Exploring a minibinder against a bacterial carboxymuconolactone decarboxylase-like protein

The target is a bacterial carboxymuconolactone decarboxylase-like domain-containing protein.

Target sequence: MAESQLALDKNRVQQLEKFAQLLPNVMGAVRTLSAEVYKDGALSCKVKRLIALALALGAGCHNCTLAQTKYSLDNGATKQEILETLSVVASMRGSNGVAESLRVVQLLDELGKL

Starting binder sequence: DPAAEATAAILELLLEFLLKMIKKYNPNDNSSDFSPEAVRDFDAGHAVWVRSMATKDPKLFKDFLN

Modelled complex:
């Protein structure tokens, strides 16, 4: 089996913690911006996280994809809502969107969310 | 609503396709690192998904997967 998405996400978190130790003021600014952006407003935090997931998939940012999948789930996104988000990306990005979506599906499978 | 039911069915078939691709290929490969075989499979699945959605015909995708 290929390296697990959960293991890759754990490494992402560990390296992000190291980045925060090296550049605390930069990371503080980033976290403050994120806290404001992802508040419930006209769009719920859940919807904003699904938008962020779609953007991560479109950019091919693997760490972003793992993070935003988890954040979407943390904010109540269902399997169907995540799958519909994948379909938006596949519509916009074609087969590259399909390819990037495999990470999301494997992460969901590892979490027992399928 | 028959159109909504078809869309939901096609979404489940998309999930089935993605699960088949995970069994066959390494999800951790970058887009540029996928083999030509993988790219052909992704392209074929995407093309059938598009046709199935456009015609609201889940059978097109189901037959492709079988």
């Amino acid at each position: 089996m290929a390296e697990s998405q959960l293991a890759l996400d754990k490494n992402r978190v560990q390296q992000l913690e190291k980045f925060a130790q090296l550049l605390p003021n930069v990371m503080g600014a980033v976290r403050t911006l994120s806290a404001e952006v992802y508040k419930d407003g006209a769009l719920s935090c859940k919807v904003k996280r699904l938008i962020a997931l779609a953007l991560a998939l479109g950019a091919g940012c693997h760490n972003c994809t793992l993070a935003q999948t988890k954040y979407s789930l943390d904010n109540g996104a269902t399997k169907q809502e995540i799958l519909e988000t994948l379909s938006v990306v596949a519509s916009m990005r074609g087969s590259n969107g399909v390819a990037e979506s495999l990470r999301v599906v494997q992460l969901l499978d590892e979490l027992g969310k399928l | 609503d028959p159109a909504a039911e078809a869309t939901a069915a096609i979404l489940e078939l998309l999930l089935e396709f993605l699960l088949k691709m995970i069994k066959k290929y390494n999800p951790n490969d970058n887009s540029s690192d996928f083999s030509p075989e993988a790219v052909r499979d992704f392209d074929a699945g995407h093309a059938v998904w598009v046709r199935s959605m456009a015609t609201k015909d889940p059978k097109l995708f189901k037959d492709f997967l079988n």

Every structure here is predicted, and every change in binding is a computer model's judgment of those structures, not a measurement.

Q: The starting binder is our first working design. Its L15, in the first helix, rests against target residues L83, V105 and L114, while its loop residue N26 grazes target A2. What happens with L15W and N26V together?

A: The candidate scores below the working design, which stays as it is. The model cannot place it on the target with confidence. Tryptophan may be too bulky for the leucine's spot, but either mutation could be responsible.

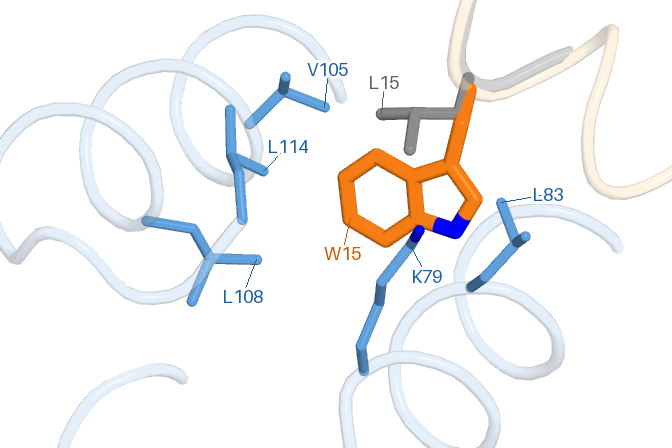
Binder mutation L15W, with the old side chain in gray, the new one in orange, and target residues K79, L83, V105, L108 and L114 in blue. Each close-up shows one of several predicted models, with close polar atoms joined by dashes; the text counts only contacts that most of the models share.

Q: In the binder's loop, F34 leans on target A99. What does F34L do?

A: Predicted affinity rises, and F34L joins the working design. The leucine only brushes A99, but contacts appear elsewhere: binder L18 meets target V98, binder N30 hydrogen-bonds to target H62, and binder S31 settles against target N96. A smaller side chain may let the surrounding parts of the binder sit closer.

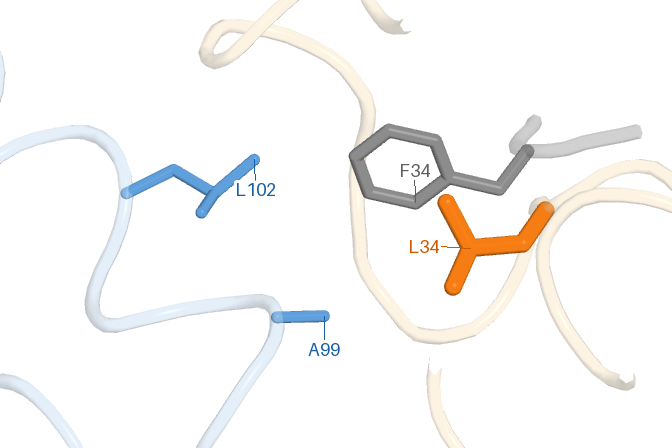
Binder mutation F34L beside target A99 and L102.

Q: Binder N28, also in the loop, hydrogen-bonds to target Q5 and the backbone of target E3, while its own backbone bonds to target R103. How does N28H fare?

A: It is predicted to bind far worse and is set aside. No reliable bound arrangement emerges. Histidine can form hydrogen bonds too, but its larger ring probably cannot reproduce the geometry of asparagine's compact amide.

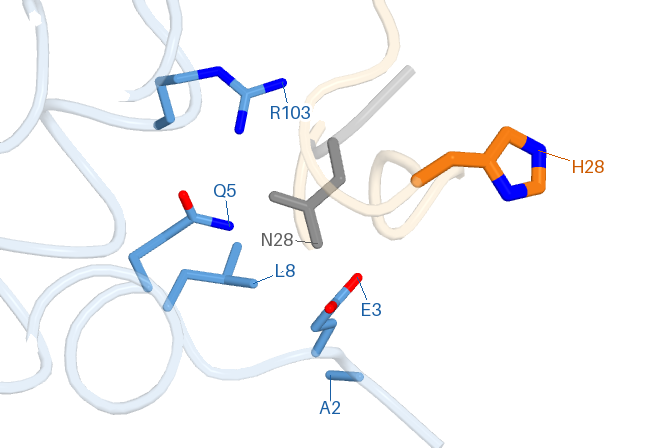
Binder mutation N28H with target A2, E3, Q5, L8 and R103.

Q: On the binder's second helix, H46 hydrogen-bonds to the backbone of target A90 and lies across target G94, S95 and V98. What comes of H46Y?

A: The candidate scores about level with the working design, so H46 stays. Tyrosine covers the same G94, S95 and V98 patch without the bond to A90. This suggests that a flat ring against this surface can suffice even when the hydrogen bond is missing.

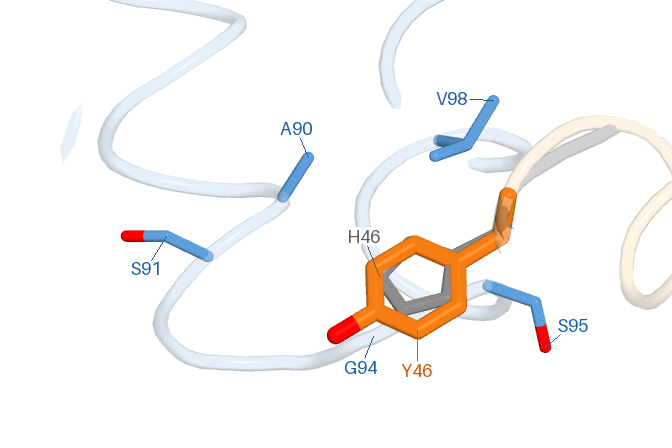
Binder mutation H46Y with target A90, S91, G94, S95 and V98.

Q: Binder L15 sits among the target's L83, V105 and L114. What is the effect of L15K?

A: Predicted affinity falls, and the leucine is retained. Lysine still reaches L83 and L114, but it loses V105 and brings a positive charge near target K79. Some hydrogen bonds from the binder's loop also rearrange. Charge repulsion and a poorer match to a hydrophobic patch are the likely costs.

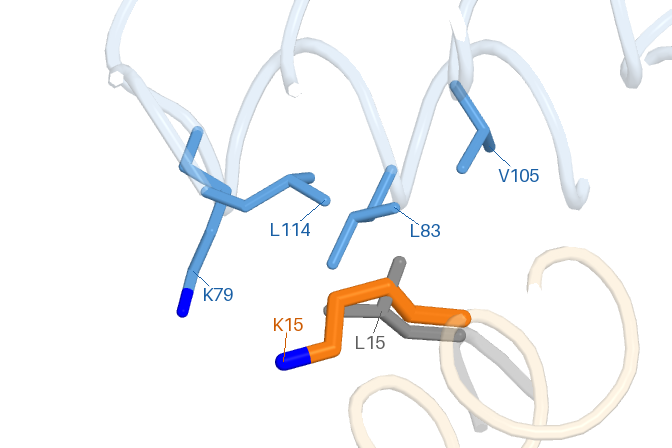
Binder mutation L15K among target K79, L83, V105 and L114.

Q: In the binder's first helix, L18 contacts target V98, S101, L102 and V105, and M21 also touches target L102. How does a candidate with L18W and M21W compare?

A: It scores far below the working design, and neither mutation is kept. Its placement on the target is uncertain. Two large, rigid rings may not fit where the helices meet, though the pairing hides how much each matters.

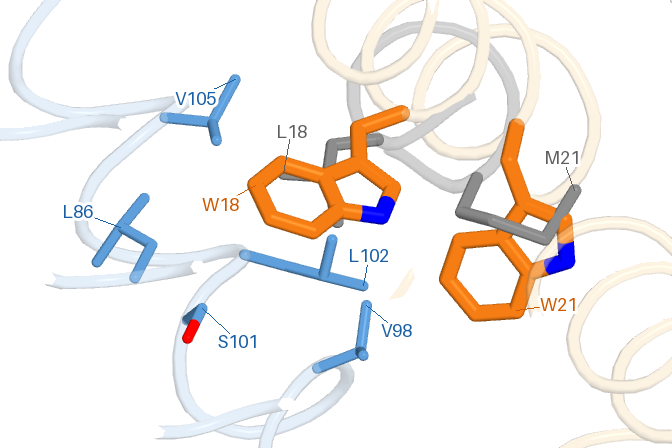
Binder mutations L18W and M21W with target L86, V98, S101, L102 and V105.

Q: Binder H46 combines a hydrogen bond to the target's A90 backbone with cover for target G94, S95 and V98. What about H46N?

A: This mutation is predicted to diminish binding, so histidine remains. Asparagine preserves the A90 bond and the V98 contact but lets go of G94 and S95. Despite some gains elsewhere, binder F17 and L18 also lose touch with target V98. Since tyrosine holds its own without the bond, the ring's coverage seems to matter more at this position.

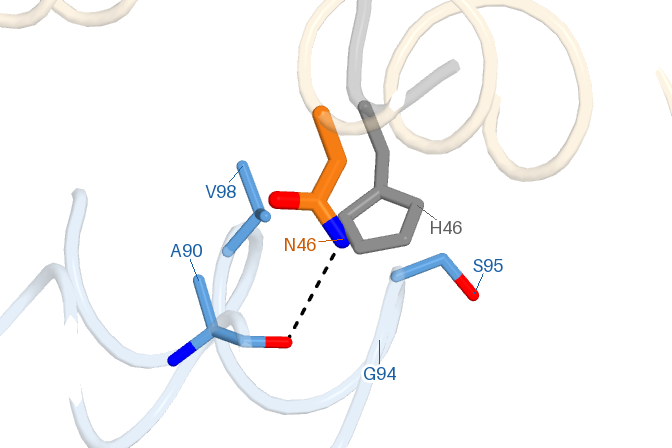
Binder mutation H46N with target A90, G94, S95 and V98.

Q: Binder L14, in the first helix, makes only glancing contact with target S87. What does L14R bring?

A: Predicted affinity falls sharply, and the working design is unchanged. The model finds no convincing complex, and the leucine's faint contact does not explain so large a loss. Perhaps L14 supports the binder's own fold, or a long, charged arginine is hard to accommodate beside the interface.

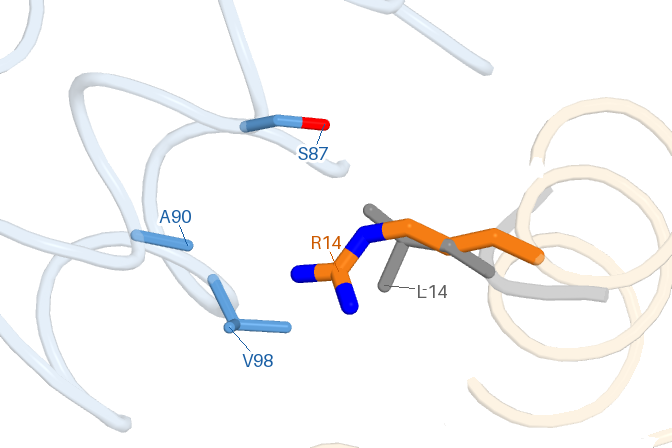
Binder mutation L14R near target S87, A90 and V98.

Q: From the binder's second helix, F42 presses against target V98, A99 and L102. How does F42L turn out?

A: The candidate is predicted to bind much worse and is dropped. Leucine holds on to V98 and A99 but misses L102. Binder L18 also loses target V98 and S101, and binder P27 loses target Q106, although binder N28 gains a hydrogen bond to target R103. Hydrophobicity alone appears insufficient here without the reach of a ring.

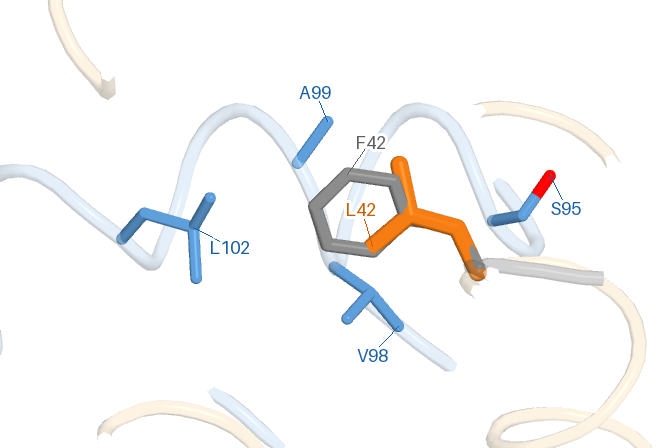
Binder mutation F42L facing target S95, V98, A99 and L102.

Q: Binder F17, on the first helix, touches target V98. What follows from F17V?

A: It scores far below the working design, so F17 stays. There is no trustworthy bound structure to inspect. Valine may be too short to fill the space next to V98, and its branching close to the backbone generally makes it less comfortable in a helix.

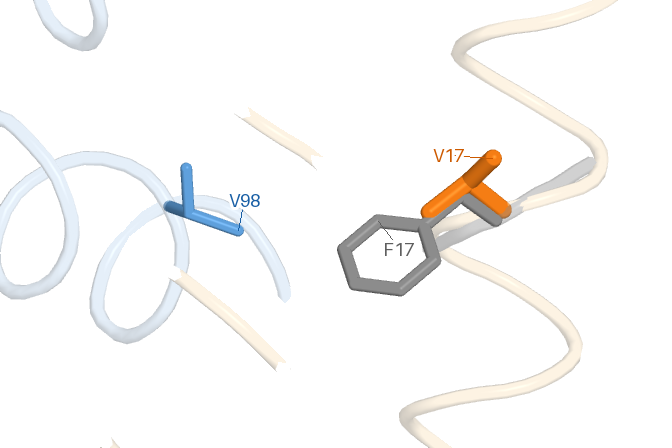
Binder mutation F17V beside target V98.

Q: Back at binder F42, whose ring meets target V98, A99 and L102, what does F42Y do?

A: Predicted affinity is essentially unchanged, and the working design keeps phenylalanine. Tyrosine maintains those contacts and adds target S95, with a mix of gains and losses elsewhere. Set beside F42L, this suggests that the aromatic ring is the useful feature and that an added hydroxyl is simply tolerated.

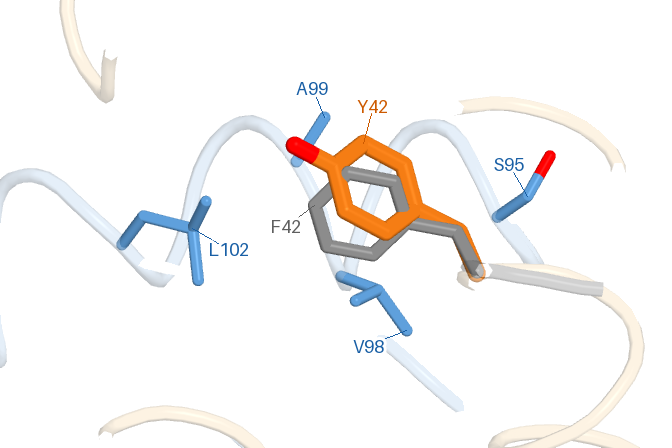
Binder mutation F42Y with target S95, V98, A99 and L102.

Q: Binder F17 contacts target V98, and binder N28 hydrogen-bonds with target E3, Q5 and R103. What happens when F17I is paired with N28D?

A: Together they are predicted to diminish binding greatly, and both are discarded. The model cannot settle on how this candidate docks. Isoleucine removes a ring, while aspartate replaces a hydrogen-bond donor with a negative charge near target E3. Either change, or both, could account for the loss.

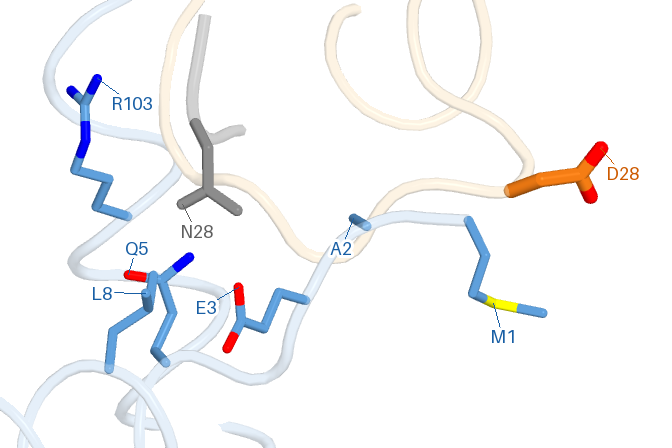
Binder mutation N28D, laid onto the earlier design's pose, with target M1, A2, E3, Q5, L8 and R103.

Q: Binder F42 has target V98, A99 and L102 as its partners. How does F42D compare?

A: Predicted affinity falls steeply, and F42 is retained. The candidate has no dependable placement on the target. Aspartate is short and charged, so it would probably leave this nonpolar patch uncovered while paying a price for shedding water.

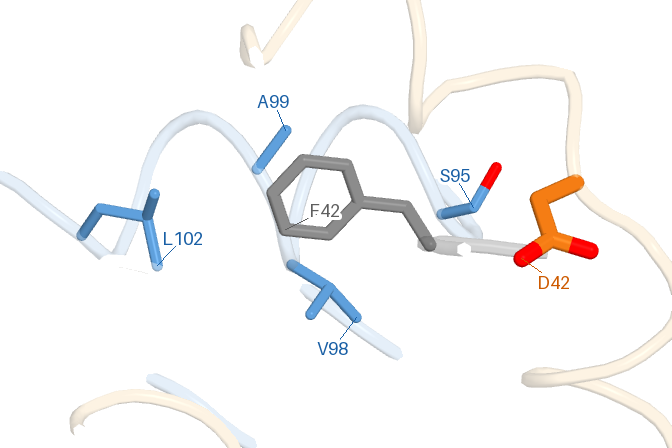
Binder mutation F42D, overlaid on the earlier design's pose, with target S95, V98, A99 and L102.

Q: Binder L18 nestles against target V98, S101, L102 and V105. What is the result of L18M?

A: The mutation is predicted to boost binding and is carried forward alongside F34L. Methionine keeps V98, L102 and V105, gives up S101, and reaches target L86. Its longer, unbranched chain probably bends into hydrophobic space that leucine cannot reach, without the rigid bulk of tryptophan.

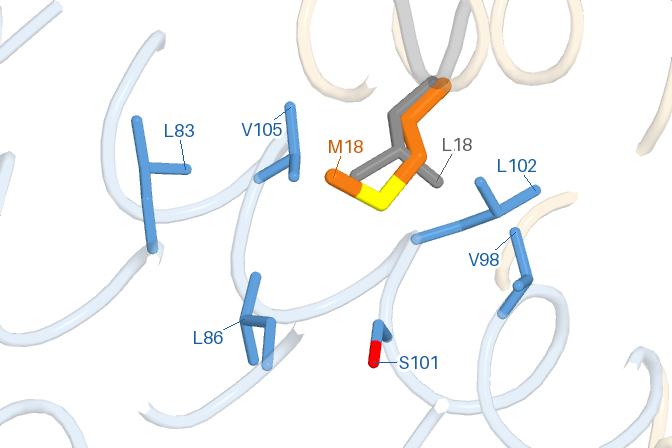
Binder mutation L18M among target L83, L86, V98, S101, L102 and V105.

Q: Binder V39, in the second helix, has no consistent contact with the target. What does V39Q do?

A: The candidate scores about the same as the working design and is not adopted. Glutamine forms a hydrogen bond to target N96, while binder L19 loses contact with target L114. The two changes may offset each other, or the new bond may be worth little more than the bonds to water it replaces.

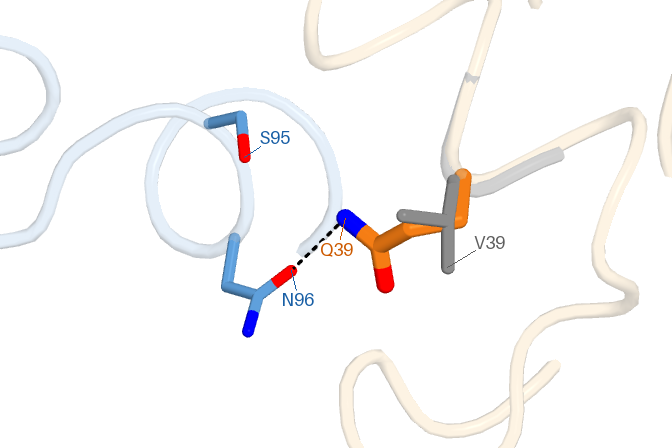
Binder mutation V39Q near target S95 and N96.

Q: Binder F17 rests on target V98, and binder N26 skims target A2. How do F17W and N26F fare together?

A: The pair is predicted to bind far worse, leaving the working design as it is. Tryptophan still meets V98, phenylalanine sits against A2, and binder P27 gains contact with target R103. However, binder N28 loses its hydrogen bond to target Q5. The added bulk may shift the loop, but the effect cannot be assigned to one mutation.

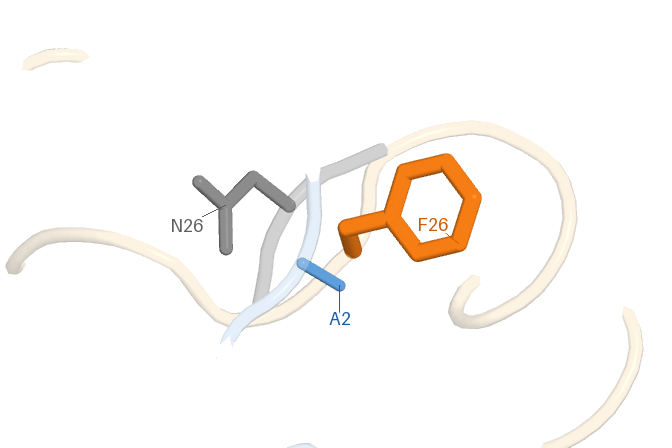
Binder mutation N26F beside target A2.

Q: In the current working design, loop residue D29 makes no lasting contact with the target. What comes of D29I?

A: This candidate scores above the working design and takes its place. The backbone of I29 hydrogen-bonds to target R103, while binder P27 slips off target Q106. Because the bond comes from the backbone, the side chain's role is probably indirect: a branched isoleucine may hold the loop in a suitable shape.

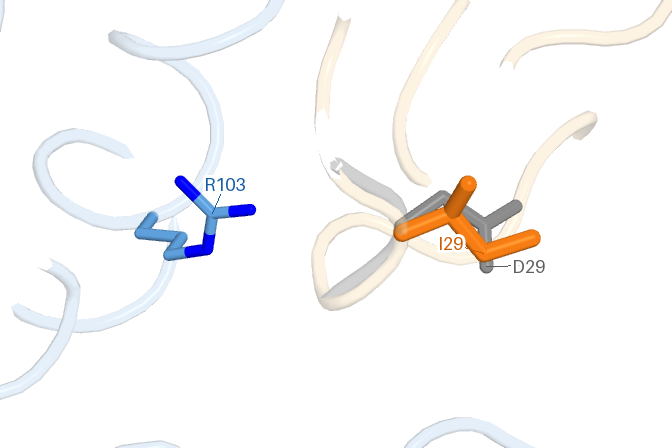
Binder mutation D29I beside target R103.

Q: In the binder's loop, N26 lightly touches target A2, and N30 hydrogen-bonds to target H62. What happens with N26G and N30S?

A: Predicted affinity rises, and both mutations enter the working design. G26 only grazes target L102, and S30 makes faint contact with target H62 and E100. Their neighbors change more. Binder I29 now lies against target A99 and L102, while binder P27 trades target L102 and a backbone bond to target R103 for target Q106. The smaller residues may let the loop reseat itself, though neither can be credited alone.

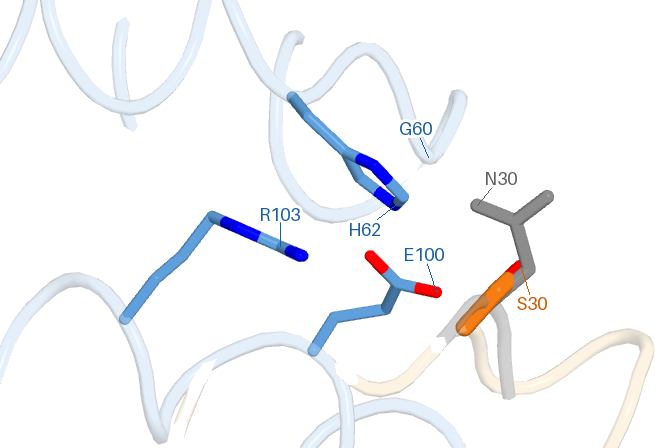
Binder mutation N30S with target G60, H62, E100 and R103.

That candidate is the best of the series. It carries L18M, N26G, D29I, N30S and F34L, has a confidently modelled interface, and is predicted to bind far better than the starting binder.

Final binder sequence: DPAAEATAAILELLLEFMLKMIKKYGPNISSSDLSPEAVRDFDAGHAVWVRSMATKDPKLFKDFLN

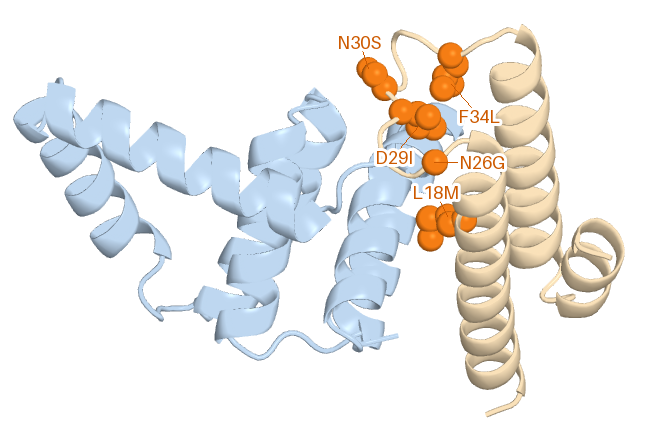
The whole final complex, with the target in pale blue, the binder in pale orange, and side chains that differ from the start as orange spheres.

So what does this target want from a binder? The predictions favor a closely fitted hydrophobic face over the target's L83, L86, V98, A99, L102 and V105. The binder's first helix supplies much of it through L11, L15, F17, M18, L19, M21 and I22, with binder E12 forming a salt bridge to target K79 alongside. Among the residues tried, leucine is preferred at position 15, phenylalanine at 17 and flexible methionine at 18.

On the binder's second helix, the predictions favor rings: phenylalanine or tyrosine at 42, and histidine or tyrosine at 46. Binder D43 hydrogen-bonds to target S95, and binder W49 covers target S87, A90 and S91, though no candidate tests either position.

In the binder's loop, the favored pattern keeps asparagine at 28, bonded to target Q5, with isoleucine at 29, leucine at 34, and the small glycine and serine pair at 26 and 30. Binder S31, also untested, adds hydrogen bonds to target R93 and E100.

The predictions argue against positive charge at binder positions 14 and 15, histidine at 28, and giving up the rings at 17, 42 or 46. Every candidate that puts tryptophan into the first helix also scores lower, though always with a second mutation present. An added contact is no guarantee of higher predicted affinity, as F42Y and V39Q show, so each side chain is best judged by how the whole interface settles around it.